# Fitting a minibinder to the methyltransferase RlmB

How can a small protein cover a surface where oily side chains lie next to charged ones? Covering nonpolar groups releases water, but burying a polar group is costly unless it finds a new partner. This site on 23S rRNA (guanosine-2'-O-)-methyltransferase RlmB, from Chitinophagia, poses both problems at once. The structures and binding effects described here are model predictions, and experiments might show something different.

The target sequence, possibly one domain of the protein: MLSRNEIKYIQSLCHKKQRQLEGLFIAEGPKIAEELLNSDFTIKKIYALPEWIAKNAINDIEVETIDEIDLSRISQLQTPHQVVIIAAQKNDFSKPVLKNKLSIVLDGIQDPGNMGTIIRIADWFGIENIICSEDTVELYNPKVIQSTMGSFVRTKVYYSNLNEFLKTVDVPVFGAMMKGENMYELQKPKEGLLVIGNEGKGIRNEILQYITNPITIPKKGGAESLNAAVAMGIILSHLV

The starting binder, 75 residues long: RRVTQEELTAKYEEYIELLQAGELTEDQAIAKIFAAAFAFYLSNPKHGGPSPEQLAYRRSKARDWFGIDIEEVID

Predicted starting complex, target first:
Amino acid sequence: MLSRNEIKYIQSLCHKKQRQLEGLFIAEGPKIAEELLNSDFTIKKIYALPEWIAKNAINDIEVETIDEIDLSRISQLQTPHQVVIIAAQKNDFSKPVLKNKLSIVLDGIQDPGNMGTIIRIADWFGIENIICSEDTVELYNPKVIQSTMGSFVRTKVYYSNLNEFLKTVDVPVFGAMMKGENMYELQKPKEGLLVIGNEGKGIRNEILQYITNPITIPKKGGAESLNAAVAMGIILSHLV
Amino acid sequence: RRVTQEELTAKYEEYIELLQAGELTEDQAIAKIFAAAFAFYLSNPKHGGPSPEQLAYRRSKARDWFGIDIEEVID
């Protein structure tokens, strides 16, 4: 049985300011819990139904058995699912290593679902580095974490001023543009950055100057905007 | 028979149109795109494709993440 104060504390982690102050985040559900347990993230505490605890051998982590009423009070999901984990954020990324890797740049991705899907796509292709504009949605937003389905444990997500970052890179910078090299004719690069822009606005004009290797996705129609995750998935299917 | 770039482009356009019409979710569209690209590389092995390690990883996640049955794509 959770105290009122503990419930309020857990619920407060839905707010970005509180997550940043504590250096913590929340993840929910058996599948994401499995990913976290098999990762190098530091888990602070687990709150779970007896059925989850019975199936999972947990050592050296504080575990509290809760009932479904307490689970519903601390869960941020519409349908709470067995387990809530509090874990420490990772803030120790000093600088991305770009050499001999393909990495992703996100320019103004603000939808949490889209961000989570993008992280899953990156993981699917073995991409470790994601460099985000400062106005891109926070990784540790609970909706982002849930949308990754656990892929976030294998990615390094950086937030940076993209103008300052891109000024200093010496790898190819790819981006989807109307005039560029045909996607099917690209040679798979040893290294580079793939820039993905906001679904509505695309890549901002100030970022376009840094694209050295524009890519054209072949099409028959005149479609003017393409879902960012879909575009990323199509391009990476042919770059990796 | 090899899957051509034109056939693959047509598949991508079909899935994008279905997504825009609300007939596919984002995850469903991505799943169909990945399946089509995979079939392309299976029929065109000289163009590359995933390493054996990457393929094993993708098989392990395909159903949960995108609802893809990789074995149905192979067959």

Three binder helices meet the target. The first runs past target Tyr184 and His238, the second crosses target Ile121 and Val230, and the third lies against target Trp124. Each variant is made from the running best and compared with it, beginning with the starting design.

## Polar contacts across the three helices

Q: Binder Glu26, in helix 2, hydrogen-bonds to target Thr117 and Asn227. Binder Phe40 has no steady target contact, and Lys61 pairs with target Glu35 while lying near Arg154. What follows from changing Glu26 to Arg, Phe40 to Leu and Lys61 to Leu?

A: The variant ranks far worse and cannot be placed reliably on the target. Disrupted polar pairings may be responsible, but the three replacements cannot be judged separately.

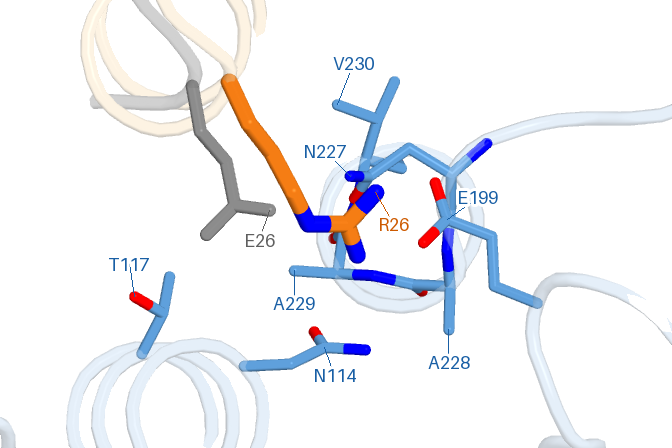
Glu26 to Arg, overlaid on the earlier pose, with the old side chain gray, the new one orange, and target residues including Thr117 and Asn227 blue. Only one of the repeated predictions is pictured each time, with dashes for its possible hydrogen bonds; the text counts only contacts that most of the models share.

Q: Binder Tyr12 touches target Ile234 and hydrogen-bonds to His238. Binder Asp27 forms a salt bridge with target Arg120, and Tyr57 hydrogen-bonds to target Asp123 and Arg154. How do Tyr12 to Thr, Asp27 to Trp and Tyr57 to Asn fare together?

A: They are computed to be strongly unfavorable, leaving the binding geometry uncertain. Removing two rings and a charge pair plausibly unsettles contacts on all three helices.

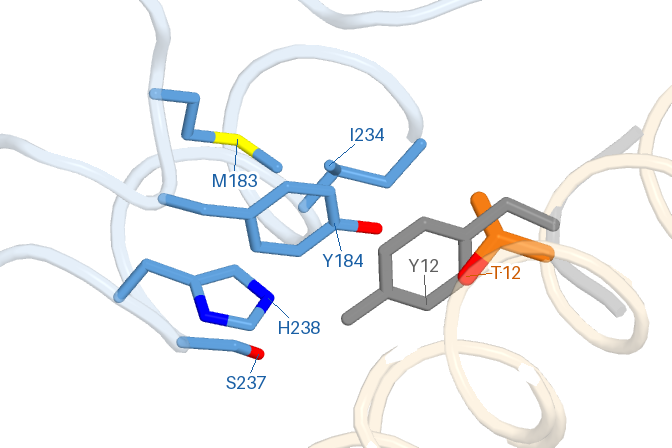
Tyr12 to Thr, overlaid on the earlier pose, near target Ile234 and His238.

Q: In helix 3, binder Arg58 lies against target Trp124 and Phe125 and hydrogen-bonds to the Trp124 backbone. What does Arg58 to Ile do?

A: It ranks much worse. Isoleucine still touches target Trp124 but loses Phe125 and the hydrogen bond, and some contacts shift elsewhere. The position probably needs arginine's reach and its hydrogen-donating tip.

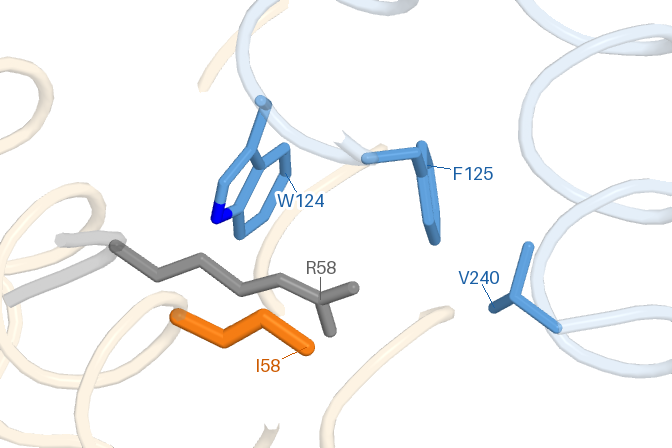
Arg58 to Ile beside target Trp124 and Phe125.

Q: Binder Tyr41, in helix 2, rests on target His238 and hydrogen-bonds to it. The binder's loop residue Gly49 only grazes target Lys188, and Gln54 has no regular partner. What about Tyr41 to Phe, Gly49 to Arg and Gln54 to Glu?

A: This combination ranks far worse. None of the new side chains holds a steady target contact. The missing tyrosine hydroxyl or the loss of a flexible glycine could matter, though neither is tested alone.

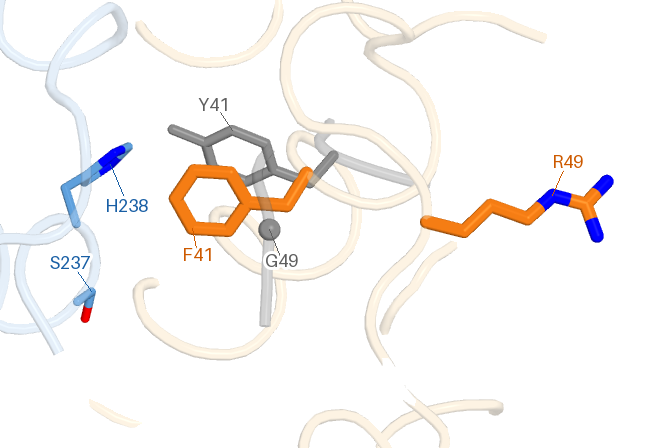
Tyr41 to Phe and Gly49 to Arg, with the old binder overlaid on the new pose and target Ser237 and His238 drawn.

## The second helix and its flanks

Q: Binder Glu26 hydrogen-bonds to both Thr117 and Asn227 of the target. What happens with Glu26 to Tyr alone?

A: The replacement is computed to be highly unfavorable. Tyrosine keeps the packing and a hydrogen bond with target Asn227 but loses the bond to Thr117. A large, rigid ring may fit this polar corner poorly.

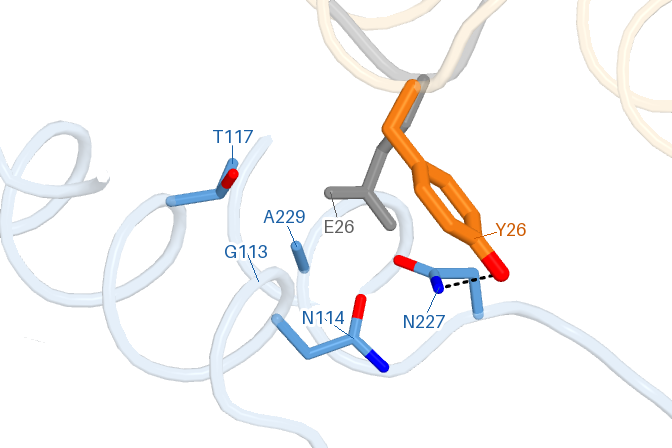
Glu26 to Tyr near target Thr117, Asn227 and Ala229.

Q: Binder Thr9 hydrogen-bonds to target Tyr184 and touches Pro218. Binder Phe34 nestles among target Ile121, Trp124, Phe125 and Gly233, while binder Gln54 makes no lasting contact. Where do Thr9 to Trp, Phe34 to His and Gln54 to Tyr lead?

A: The result ranks far worse, and no dependable arrangement of the complex emerges. A polar histidine in an oily pocket is a reasonable suspect, but the other replacements may contribute.

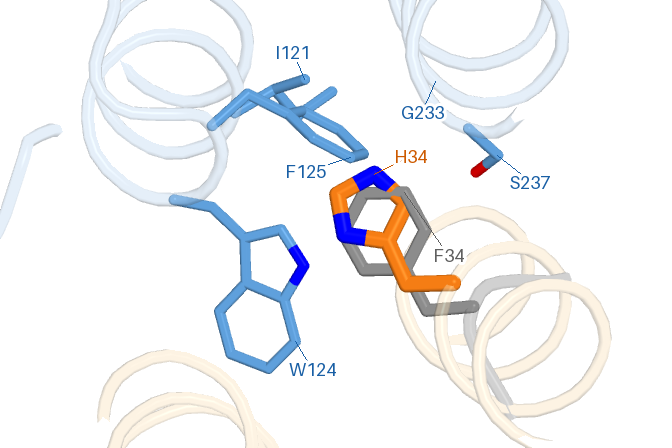
Phe34 to His, overlaid on the earlier pose, among target Ile121, Trp124 and Phe125.

Q: Binder Tyr12 hydrogen-bonds to target His238, binder Glu26 to target Thr117 and Asn227, and binder Tyr57 to target Asp123 and Arg154. What comes of Tyr12 to Glu, Glu26 to Asn and Tyr57 to Phe?

A: The variant ranks better and becomes the running best, so all three replacements carry forward. Glu12 keeps a hydrogen bond to target His238, Asn26 sits against target Asn227 and Val230, and Phe57 still covers target Asp123 and Arg154 without hydrogen-bonding. Helix 1 also rearranges its contacts around target Tyr184. No single replacement can take the credit, but the hydroxyl at position 57 appears dispensable in this combination.

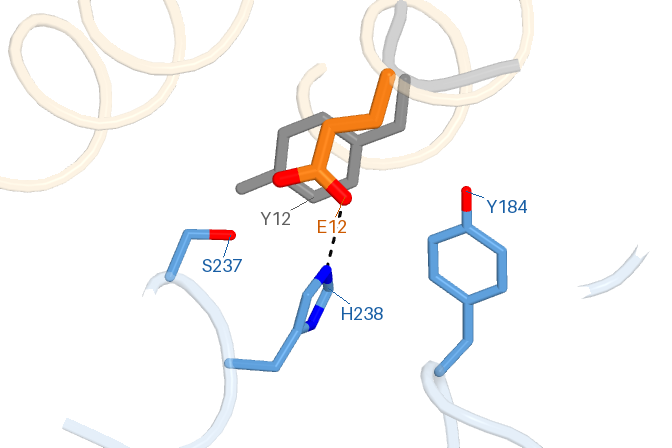
Tyr12 to Glu, with the old binder overlaid on the new pose, near target Tyr184, Ser237 and His238.

## Around target Trp124 and Tyr184

Q: Along helix 3, binder Phe57 covers target Asp123 and Arg154, Arg58 bonds to the backbone of target Trp124, and Asp64 pairs with target Lys31. How does the design respond to Phe57 to Lys, Arg58 to Gln and Asp64 to Thr?

A: It ranks much worse, with its placement on the target unresolved. Lysine could repel target Arg154, glutamine has less reach than arginine, and threonine cannot form a salt bridge. Any of these might contribute.

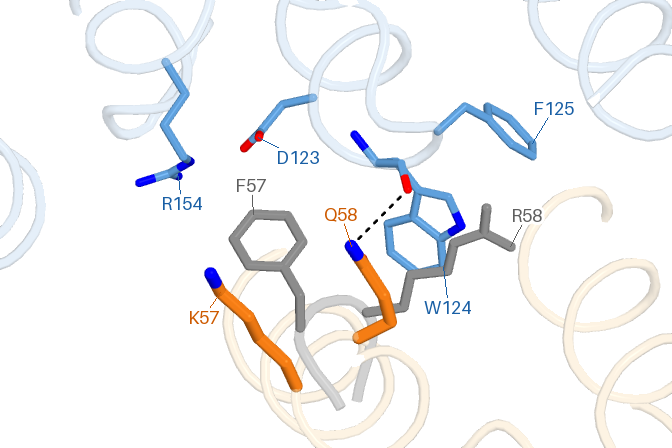
Arg58 to Gln and Phe57 to Lys near target Asp123, Trp124 and Arg154.

Q: In the running best, binder Thr9 leans on target Tyr184 from helix 1. What is the effect of Thr9 to Lys?

A: The ranking is essentially unchanged, and Thr9 stays. Lysine also lies against target Tyr184, suggesting that its carbon chain can supply a similar contact.

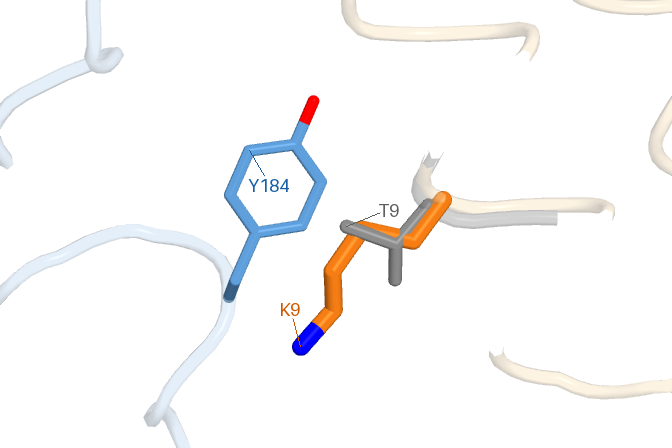
Thr9 to Lys beside target Tyr184.

Q: Binder Ile68 touches target Trp124 from the loop after helix 3. What does Ile68 to Trp bring?

A: This is computed to be strongly unfavorable. The new ring still meets target Trp124, but binder Phe66 loses its contacts with target Arg120 and Ile121. The extra bulk may displace a neighbor from its seat.

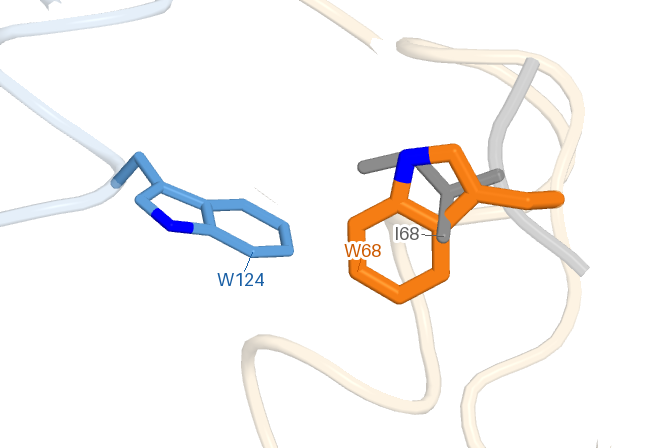
Ile68 to Trp beside target Trp124.

Q: Binder Phe34 occupies the pocket formed by target Ile121, Trp124, Phe125 and Gly233. How does Phe34 to Arg compare?

A: It ranks far worse, and the prediction settles on no trustworthy pose. The likely cost is burying a charge among nonpolar groups while giving up aromatic packing. The earlier variant containing histidine here fits the same preference for an oily ring.

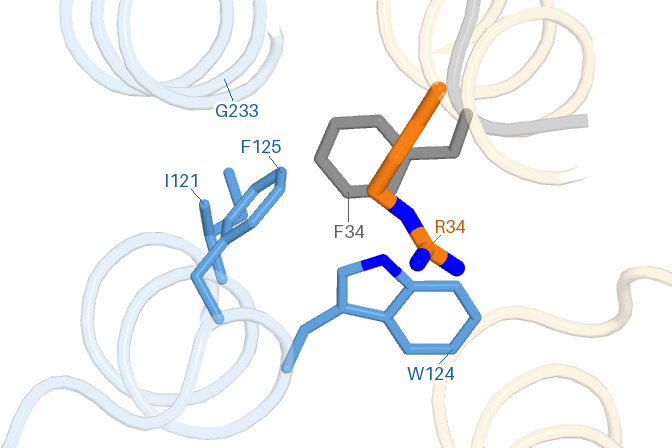
Phe34 to Arg, overlaid on the earlier pose, among target Ile121, Trp124, Phe125 and Gly233.

Q: Binder Ala62 presents its methyl group to target Trp124 from within helix 3. What follows from Ala62 to Pro?

A: The variant ranks much worse. Proline keeps that contact, but nearby binder Trp65 loses target Asp123 and Ser151. Proline lacks the backbone hydrogen that a helix uses for bonding, so it probably distorts this stretch.

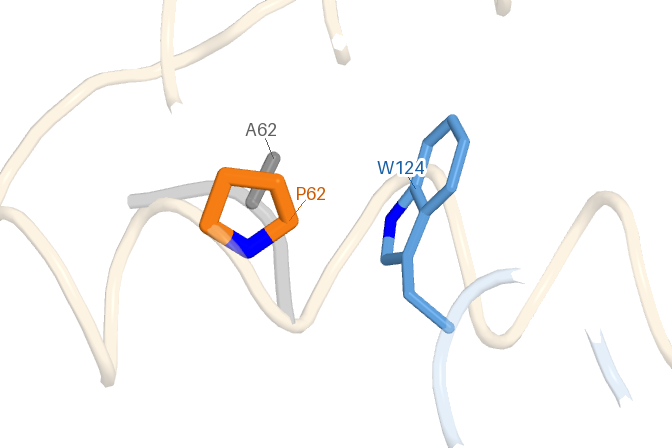
Ala62 to Pro against target Trp124.

## The patch around target Ile121 and the interface rim

Q: In the running best, binder Ile30 of helix 2 touches target Val230. What happens with Ile30 to Leu?

A: The replacement is computed to be favorable and joins the running best. Leucine touches target Ile121 as well as Val230, and binder Gln20 gains a contact with target Ala223. Leucine has the same atoms as isoleucine but branches farther from the backbone, which may fit this patch better and generally suits a helix.

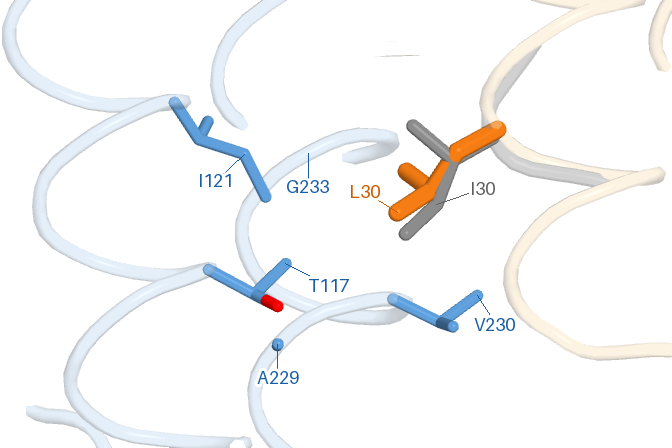
Ile30 to Leu near target Ile121, Ala229 and Val230.

Q: Binder Phe66, in helix 3, spans target Arg120, Ile121 and Trp124. How does Phe66 to Met fare?

A: It ranks far worse. Methionine retains only the contact with target Trp124. Although both side chains are nonpolar, a thin, flexible chain apparently cannot cover the same surface as a broad ring.

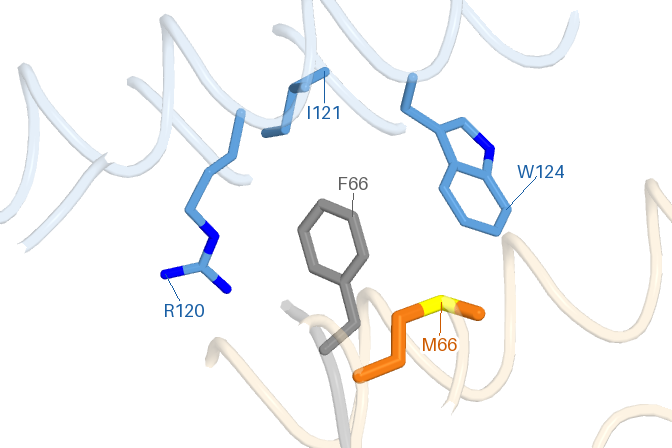
Phe66 to Met near target Arg120, Ile121 and Trp124.

Q: Binder Phe57 lies across the target's charged Asp123 and Arg154. What does Phe57 to Asn do?

A: The change is computed to be highly unfavorable, and the binder's position becomes uncertain. Tyrosine and phenylalanine both pack here, whereas variants with asparagine or lysine lack a reliable pose. The ring therefore seems to matter, perhaps because arginine's flat end offers a surface for packing.

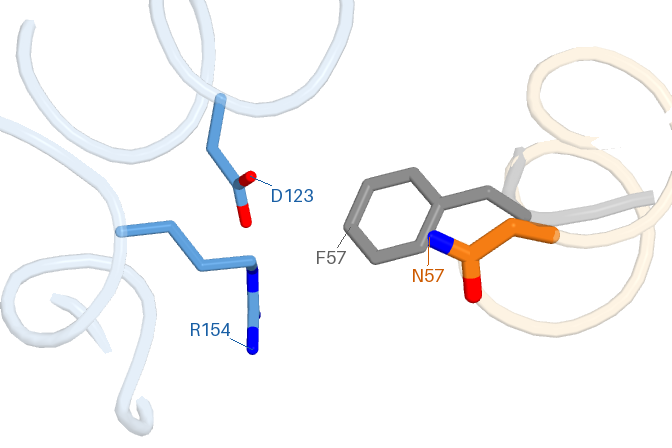
Phe57 to Asn beside target Asp123 and Arg154.

Q: Binder Glu13, in helix 1, rests against target Tyr184. What comes of reversing its charge with Glu13 to Arg?

A: The two designs rank about level, so Glu13 remains. Arginine also touches target Tyr184, and binder Gln20 gains a hydrogen bond to the backbone of target Pro218, without evident benefit. Charge seems to matter little at position 13.

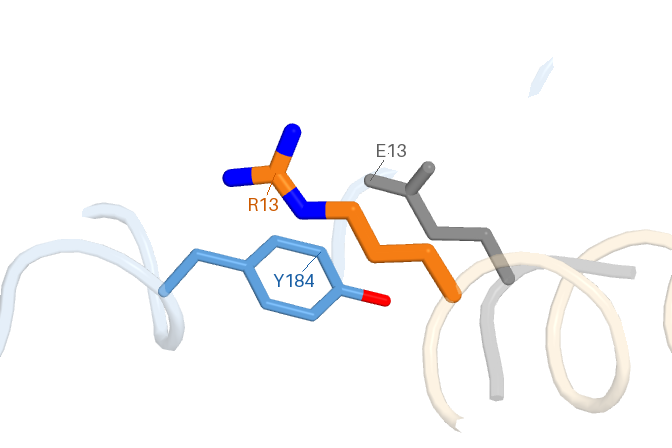
Glu13 to Arg beside target Tyr184.

Q: Binder Asn26 sits against target Asn227 and Val230. Where does Asn26 to Leu leave the design?

A: It ranks far worse. Leucine touches target Asn227 and Ala229, and binder Asp27 gains a salt bridge to target Arg120. However, binder Gln20 loses target Ala223 and binder Phe66 loses target Ile121. Taken with the tyrosine result, this suggests that position 26 prefers a modestly sized polar group.

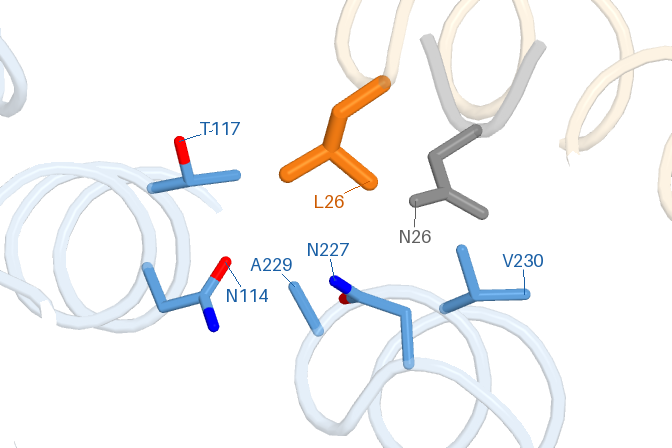
Asn26 to Leu near target Thr117, Asn227, Ala229 and Val230.

## The interface as a whole

The overall best design carries Tyr12 to Glu, Glu26 to Asn, Ile30 to Leu and Tyr57 to Phe. It ranks far better than the start, and its interface is predicted with confidence.

Its sequence: RRVTQEELTAKEEEYIELLQAGELTNDQALAKIFAAAFAFYLSNPKHGGPSPEQLAFRRSKARDWFGIDIEEVID

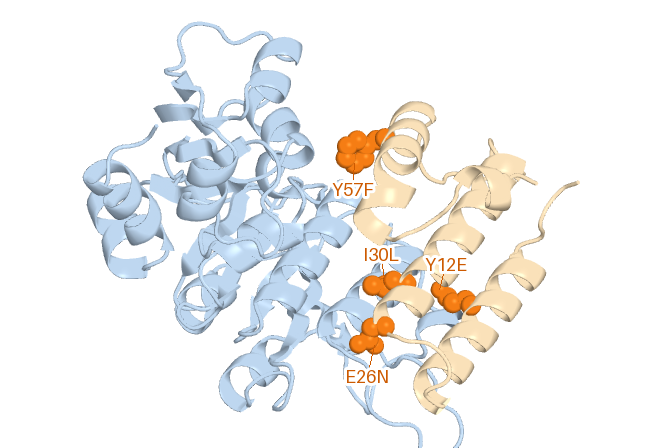
The final complex, with the target pale blue, the binder pale orange, and side chains that differ from the start as orange spheres.

The predictions favor a closely fitted nonpolar core over target Ile121, Trp124, Phe125 and Val230. On the binder, that means aromatic rings at positions 34 and 66, leucine at 30, and the modest bulk of Ala62 and Ile68 beside target Trp124. Next to this core, they favor a ring at binder position 57, over target Asp123 and Arg154, and arginine at 58 to reach the backbone of target Trp124.

At the rim, the favored design places binder Asn26 against target Asn227 and lets binder Glu12 hydrogen-bond to target Tyr184, Ser237 and His238, although Glu12 is never tested alone. Binder Lys61 and Asp64 keep salt bridges to target Glu35 and Lys31, whose separate worth is also unknown. Binder positions 9 and 13 each accept a long, positively charged side chain with little predicted effect.

The predictions argue against a charge at binder position 34, proline at 62, tryptophan at 68, a short nonpolar side chain at 58, tyrosine or leucine at 26, and giving up the ring at 57 or 66.